Side-chain replacements in a nanobody against a fungal WD-like protein

This site poses a problem of mixed chemistry. Its helices present aromatic and aliphatic groups beside amides and charges of both signs, so a binder must cover nonpolar surface while accommodating polar neighbours. The target is a WD-like domain-containing protein from Sordariomycetes, possibly a single domain of it. All structures and binding effects here are model predictions, not experimental findings.

Target sequence: MKLNAIIPLLAWSASAAVIKPDSDTVVLGRRDTYTCNTAHYPSNPNDCNGLYEDIASGTAYANLETASPRTLRRGTCFVSWSDNVVGHSRDLLPYIFNLRNSCIFGQRKSGIVKDVHLYGQSKATAICLSNRGTGCRN

Starting nanobody sequence: QVQLVESGGGLVQPGRSLRLSCAASGYSVRNFPMAWYRQAPGKQRELVASIFSSGSTKYADSVKGRFTISRDNGKNTVYLQMNSLKPEDTAVYYCNVYGTNYWGQGTQVTVSS

Folding the sequences together gives this model.
Amino acid sequence: MKLNAIIPLLAWSASAAVIKPDSDTVVLGRRDTYTCNTAHYPSNPNDCNGLYEDIASGTAYANLETASPRTLRRGTCFVSWSDNVVGHSRDLLPYIFNLRNSCIFGQRKSGIVKDVHLYGQSKATAICLSNRGTGCRN
Amino acid sequence: QVQLVESGGGLVQPGRSLRLSCAASGYSVRNFPMAWYRQAPGKQRELVASIFSSGSTKYADSVKGRFTISRDNGKNTVYLQMNSLKPEDTAVYYCNVYGTNYWGQGTQVTVSS
Repeated sequence: MKLNAIIPLLAWSASAAVIKPDSDTVVLGRRDTYTCNTAHYPSNPNDCNGLYEDIASGTAYANLETASPRTLRRGTCFVSWSDNVVGHSRDLLPYIFNLRNSCIFGQRKSGIVKDVHLYGQSKATAICLSNRGTGCRN
Repeated sequence: QVQLVESGGGLVQPGRSLRLSCAASGYSVRNFPMAWYRQAPGKQRELVASIFSSGSTKYADSVKGRFTISRDNGKNTVYLQMNSLKPEDTAVYYCNVYGTNYWGQGTQVTVSS
């Protein structure tokens, strides 16, 4: 197996050939268009920092395909997704990062990214970062 | 735009020390966990150290007691202090926003007599 920069964020990959960090793909490339909204902004936006770290450490976990409801929370901050897609909550982290950076901290707004295809799968999901665990629609 | 720039790598003798720096822009290191990874030739990239917004740290067993991750929120910079370096520490070291595909370009550390 090539080691993908994302795959073993916490673990040594045993089977894939490494995708060498490509100097041409400085990780600053734009991924998806994020939409920020004035509604549903978390009353304590620092809870989104804690949520990110809970997911990163494994303290908060969900299987994206089977979880019901499709959300995780820390205090006033929720990440939610609109569809049963193959994936795990750690796969949400790059999107949470961008939503926090662009919407929560950048504009003091909640946020959504639509049409996300994890692992290149055909089924898409929206991902929302807000003060509620519902209303995330693709 | 998120950028991570590593520096401080070089050629050193076994038992010596180096300090790596990761200057970040486009976001605040205060708000996100940060990590150092390394990749030796022909091997998979491995996590070396991580630091969380709380200041909590974690280390690979192979570097515990020798390496220290830290950050300076005012300079928006993350550091890896590497003491008692061994030939097996030879690798390209990468800074990463933990949980994302945001990586620096890496800095080479070579430990050789």

Numbering is sequential along each chain and follows no antibody scheme. Each trial alters the template, meaning the best design so far, and is compared with it. The template changes only where a replacement is said to be kept.

Trial 1 puts alanine in place of the binder's Tyr102, a CDR3 residue that touches target Leu28, Phe97 and Asn98 and hydrogen-bonds to the last. The predicted effect on binding is unfavorable. No reliable pose emerges, probably because a methyl group covers too little of this patch.

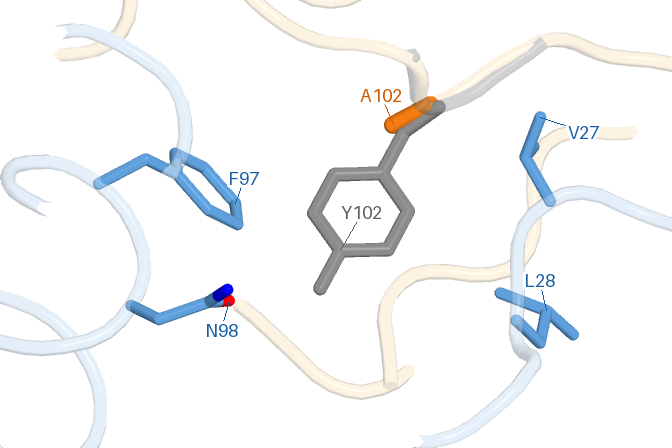
Alanine in place of Tyr102, overlaid on the template's pose, with the old side chain gray, the new one orange and target Leu28, Phe97 and Asn98 blue. Dashes in these pictures mark polar contacts in a single prediction; the text goes by what most predictions agree on, which may be fewer bonds.

Trial 2 puts tyrosine in place of the binder's Pro33, which rests against target Tyr52 and Glu53 from CDR1. With this replacement, the predicted interaction is severely undermined. The binder's placement becomes uncertain, suggesting that the large ring cannot fit where compact proline sits.

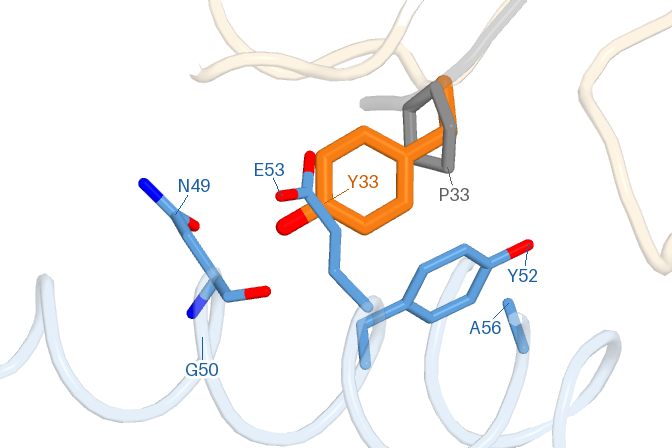
Tyrosine in place of Pro33, overlaid on the template's pose, near target Tyr52 and Glu53.

Trial 3 puts valine in place of the binder's Tyr102, the ring contacting target Leu28, Phe97 and Asn98. The computed verdict is neutral for binding. Valine touches only Phe97. In a shifted pose, binder Asn31 and Phe52 gain contact with target Asn49 and Ser57 respectively, while binder Gly26 loses its hydrogen bond to target Asn101. A branched nonpolar group apparently suffices, perhaps helped by these adjustments.

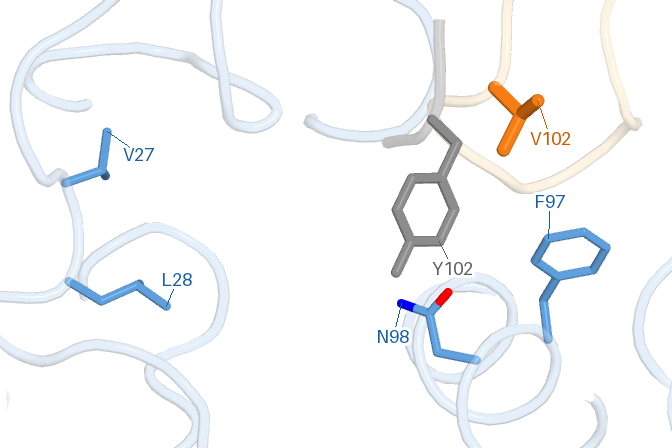
Valine in place of Tyr102, near target Leu28, Phe97 and Asn98.

Trial 4 puts arginine in place of the binder's Asn31, a CDR1 residue hydrogen-bonded to target Asn49. Set against the template, the variant is predicted to be a weaker binder. Its pose is unresolved. A long cation may be unwelcome so near target Arg100.

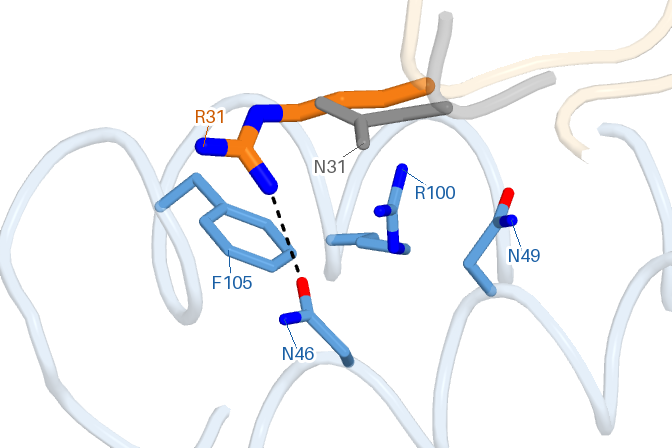
Arginine in place of Asn31, near target Asn49 and Arg100.

Trial 5 puts arginine in place of the binder's Thr100, which meets target Pro94 and Phe97 from CDR3. The prediction is a large impairment. No dependable pose is found, plausibly because a bulky charged group suits this close nonpolar contact poorly.

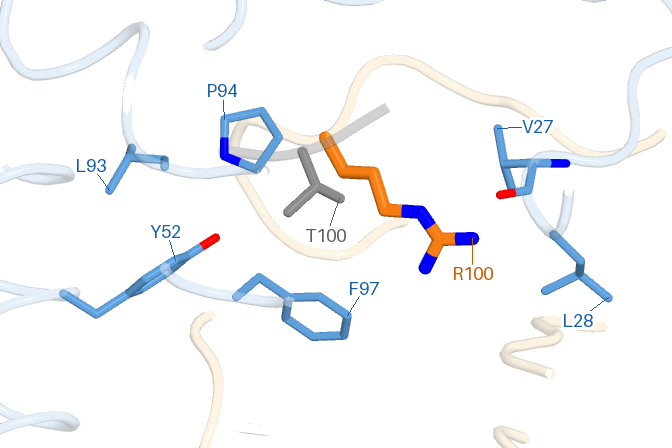
Arginine in place of Thr100, overlaid on the template's pose, near target Leu93, Pro94 and Phe97.

Trial 6 puts histidine in place of the binder's Tyr102, again removing the side chain that meets target Leu28, Phe97 and Asn98. Should it be adopted, the target is expected to be held more weakly. The arrangement of the complex is uncertain. Since valine is tolerated and alanine is not, sufficient nonpolar surface seems to matter more here than having a ring.

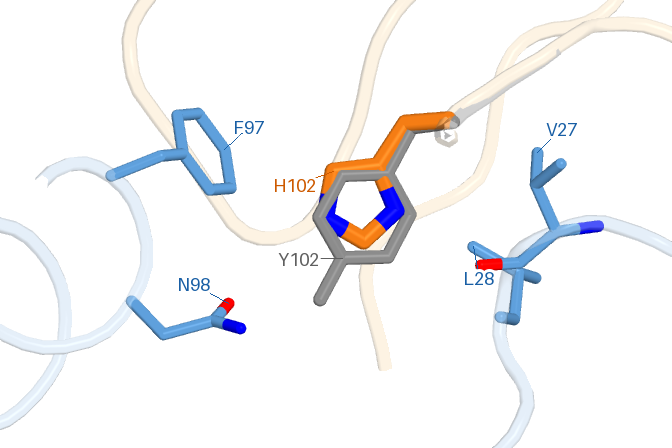
Histidine in place of Tyr102, overlaid on the template's pose, near target Leu28, Phe97 and Asn98.

Trial 7 puts arginine in place of the binder's Asn101, a CDR3 residue without persistent target contact. The predicted effect is strongly unfavorable. No trustworthy pose results, and the contacts do not explain why, though added bulk or charge could disturb the loop.

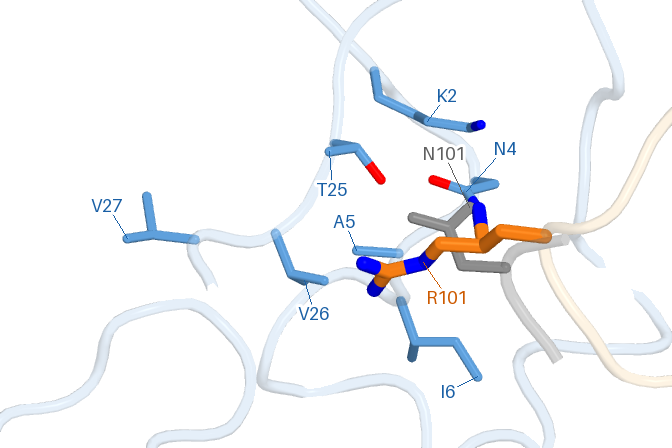
Arginine in place of Asn101, near target Lys2, Asn4 and Ile6.

Trial 8 puts glycine in place of the binder's Tyr27, which lies against target Phe97 from CDR1. Owing to this replacement, the modelled interaction is greatly weakened. The binder finds no definite position. Glycine removes the aromatic contact and may also loosen the loop.

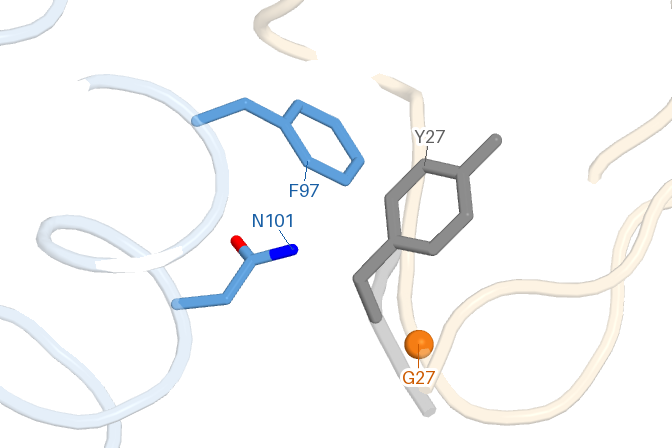
Glycine in place of Tyr27, near target Phe97 and Asn101.

Trial 9 puts leucine in place of the binder's Gly26, whose CDR1 backbone hydrogen-bonds to target Asn101. The predicted verdict is neutral for binding. Leucine makes no lasting target contact, and the pose moves so that binder Phe52 reaches target Ser57. The lost bond appears dispensable.

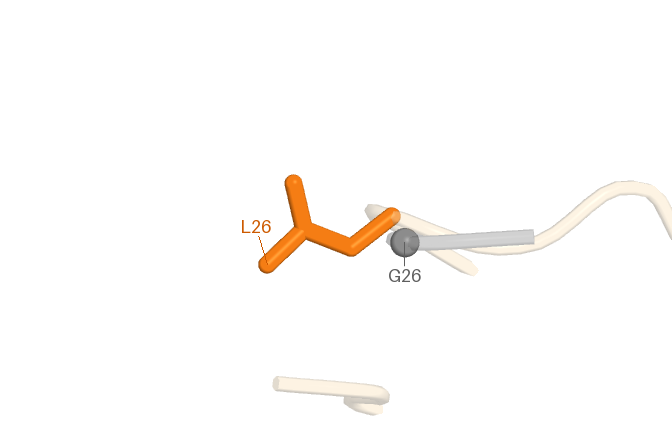
Leucine in place of Gly26, with the template overlaid on the new pose and no target residue close enough to draw.

Trial 10 puts valine in place of the binder's Phe32, which contacts target Tyr52, Phe97 and Arg100 from CDR1. The variant is computed to be a stronger binder than the template, and valine is kept. It touches only Phe97. As the pose shifts, binder Gly26 and Asn31 lose their hydrogen bonds to target Asn101 and Asn49, and binder Tyr102 leaves target Leu28. These losses do not explain the gain, but a smaller nonpolar group may relieve crowding.

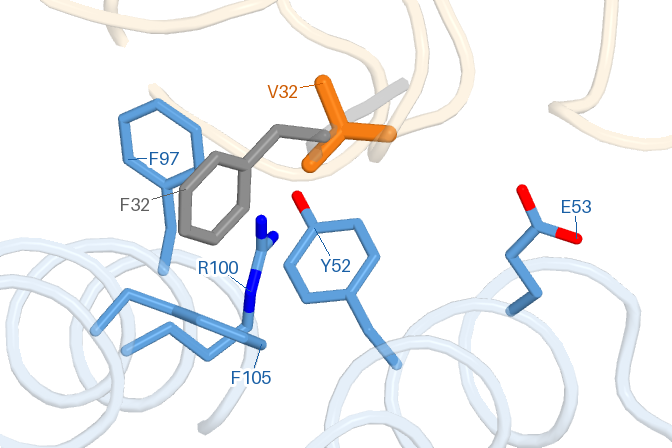
Valine in place of Phe32, near target Tyr52, Phe97 and Arg100.

Trial 11 puts proline in place of the binder's Gly99, which grazes target Tyr52, Arg90, Leu93 and Pro94 from CDR3. A severe impairment is predicted. The model cannot settle on a pose. Proline may forbid the backbone shape that glycine allows, or crowd the target.

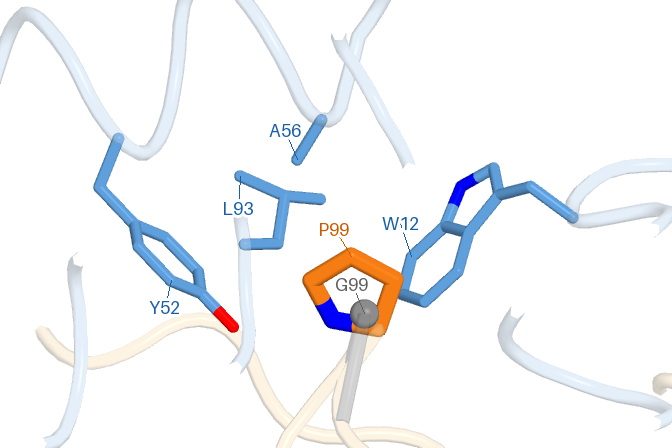
Proline in place of Gly99, overlaid on the template's pose, near target Tyr52, Ala56 and Leu93.

Trial 12 puts glutamine in place of the binder's Met34, a CDR1 residue with no consistent target contact. With it, the target is expected to be held more tightly, so glutamine is kept alongside Val32. It too stays clear of the target, but the pose changes and binder Gly26 regains its backbone bond to target Asn101. The benefit is probably indirect, perhaps through the seating of CDR1.

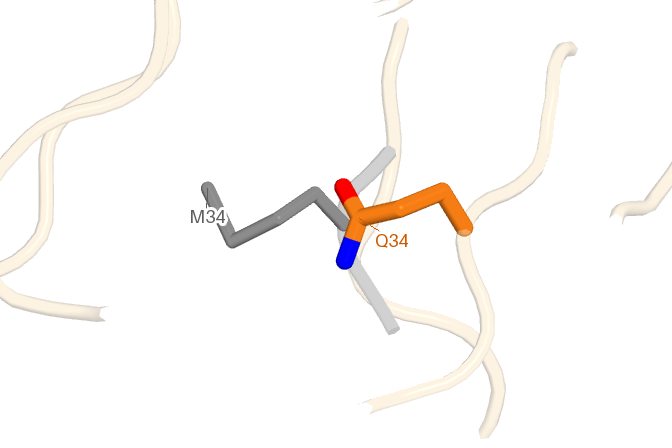
Glutamine in place of Met34, with no target residue close enough to draw.

Trial 13 puts aspartate in place of the binder's Tyr27, the ring beside target Phe97. The computed call is strongly unfavorable. No credible pose remains. Aspartate, like glycine, offers little nonpolar surface, which suggests that covering Phe97 is this position's role.

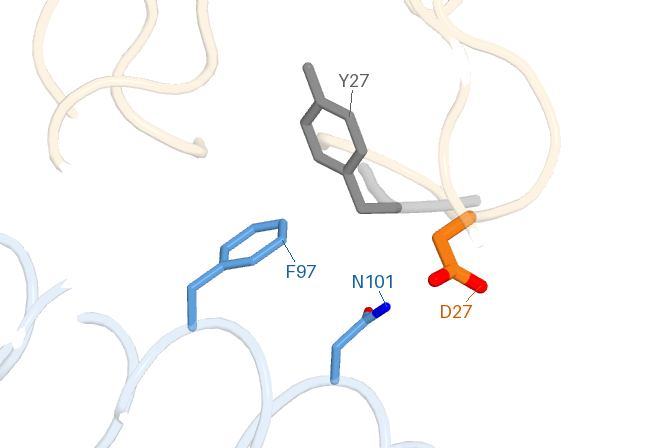
Aspartate in place of Tyr27, overlaid on the template's pose, near target Phe97 and Asn101.

Trial 14 puts glycine in place of the binder's Ser54, a CDR2 residue that only brushes target Glu53. As a result, the predicted interaction is undermined. The pose shifts, with the same faint contact. Contacts leave the decline unexplained, although extra flexibility might unsettle neighbouring binder Ser53, which hydrogen-bonds to Glu53.

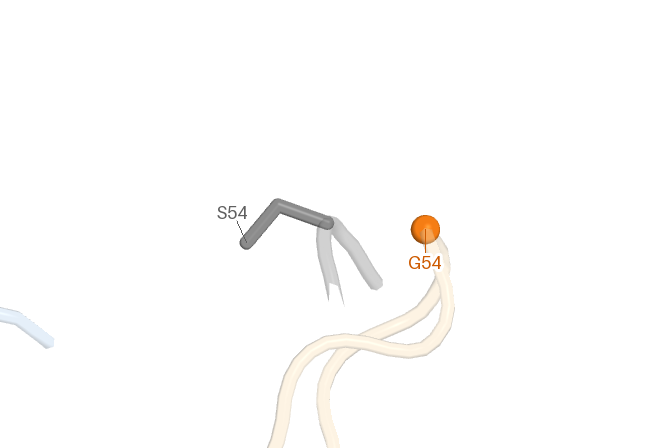
Glycine in place of Ser54, with no target residue close enough to draw.

Trial 15 puts phenylalanine in place of the binder's Tyr98, a CDR3 residue that rests on target Ala56 and hydrogen-bonds through its backbone to target Tyr52. The modelled verdict is neutral for binding. Both contacts survive a shift in pose, so the hydroxyl seems to add little.

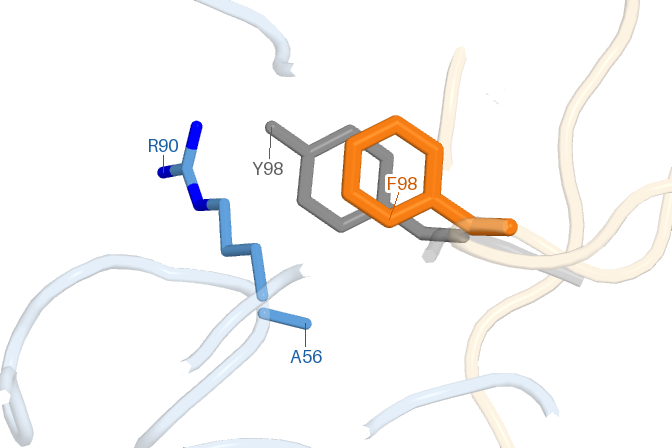
Phenylalanine in place of Tyr98, near target Ala56 and Arg90.

Trial 16 puts alanine in place of the binder's Pro33, which touches target Tyr52 and Glu53. Against the template, the variant is predicted to be a much weaker binder. In the altered pose, alanine reaches Glu53 but not Tyr52. With both a larger and a smaller residue faring badly, proline probably supplies a close fit as well as loop rigidity.

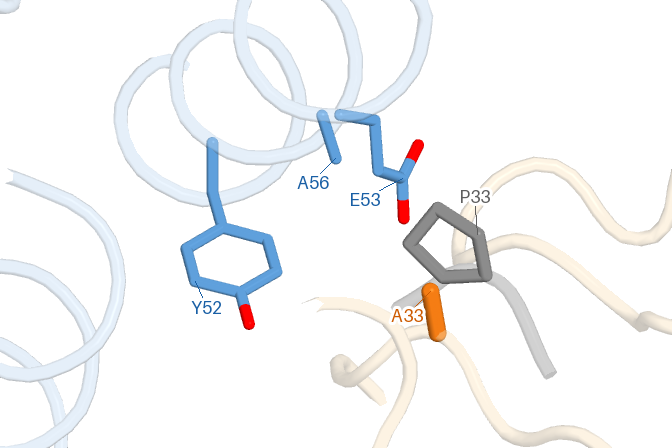
Alanine in place of Pro33, near target Tyr52, Glu53 and Ala56.

Trial 17 puts serine in place of the binder's Arg30, a CDR1 residue lacking stable target contact. The prediction is an improvement, and serine is kept with Val32 and Gln34. Serine makes no steady contact either, but the pose adjusts and binder Asn31 gains a hydrogen bond to target Arg100. Removing a nearby positive charge may ease the loop's approach to that arginine.

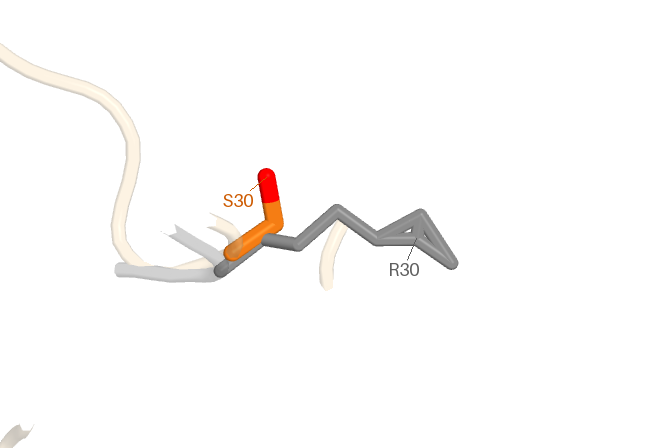
Serine in place of Arg30, with no target residue close enough to draw.

Trial 18 puts alanine in place of the binder's Tyr98, which contacts target Ala56 and forms a backbone hydrogen bond to target Tyr52. Should it be adopted, the target is expected to be held far more weakly. The backbone bond persists, but the Ala56 contact disappears. The pose moves, bringing binder Val32 against target Arg100, while binder Asn31 loses target Asn49 and Arg100 and binder Phe52 loses target Ser57. Given that phenylalanine is tolerated, the ring likely braces the wider interface.

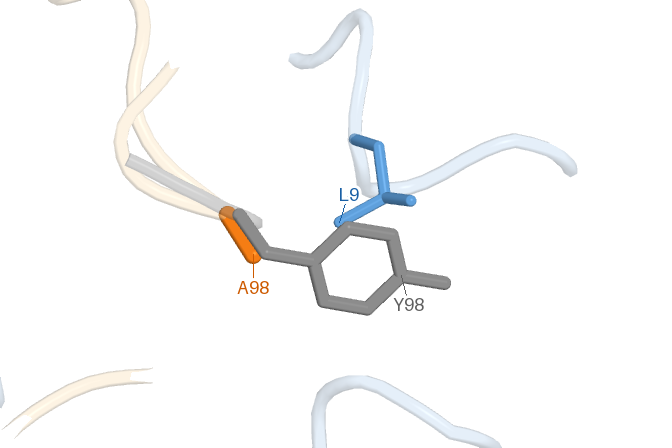
Alanine in place of Tyr98, with the template overlaid on the new pose, near target Leu9.

The best design comes from trial 17 and carries serine in place of Arg30, valine in place of Phe32 and glutamine in place of Met34. It is predicted to bind far better than the starting nanobody, with a confidently modelled interface in which binder Val32 touches both target Tyr52 and Phe97.

Final nanobody sequence: QVQLVESGGGLVQPGRSLRLSCAASGYSVSNVPQAWYRQAPGKQRELVASIFSSGSTKYADSVKGRFTISRDNGKNTVYLQMNSLKPEDTAVYYCNVYGTNYWGQGTQVTVSS

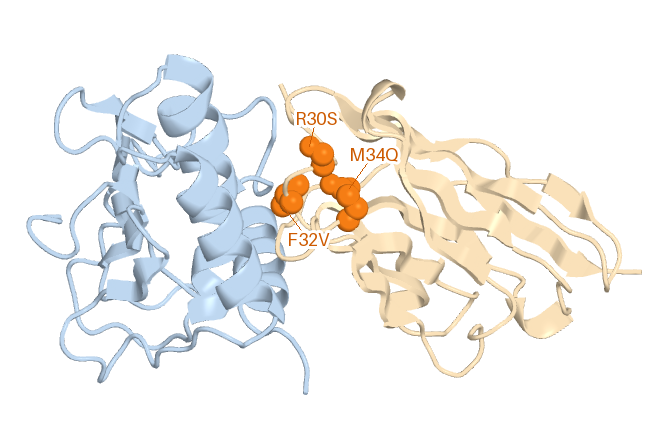
The whole final complex, with the target pale blue, the binder pale orange and the side chains that differ from the start as orange spheres.

The predictions favor nonpolar cover around target Phe97, supplied by binder Val2, Tyr27, Val32, Val97, Thr100 and Tyr102. They favor keeping the ring at binder position 27, using compact valine at 32, and having tyrosine or valine at 102. Along target Tyr52, Glu53 and Ala56, they favor binder Pro33 and either tyrosine or phenylalanine at 98. Binder Phe52 and Ser53 also contact this stretch, though neither is varied.

At the polar edge, the predictions favor binder Asn31 beside target Asn49 and Arg100, with serine at 30 and glutamine at 34 apparently helping indirectly. They disfavor arginine at binder positions 31, 100 and 101, glycine or aspartate at 27, alanine at 33, 98 and 102, tyrosine at 33 and histidine at 102. They also disfavor changing backbone freedom with glycine at 54 or proline at 99.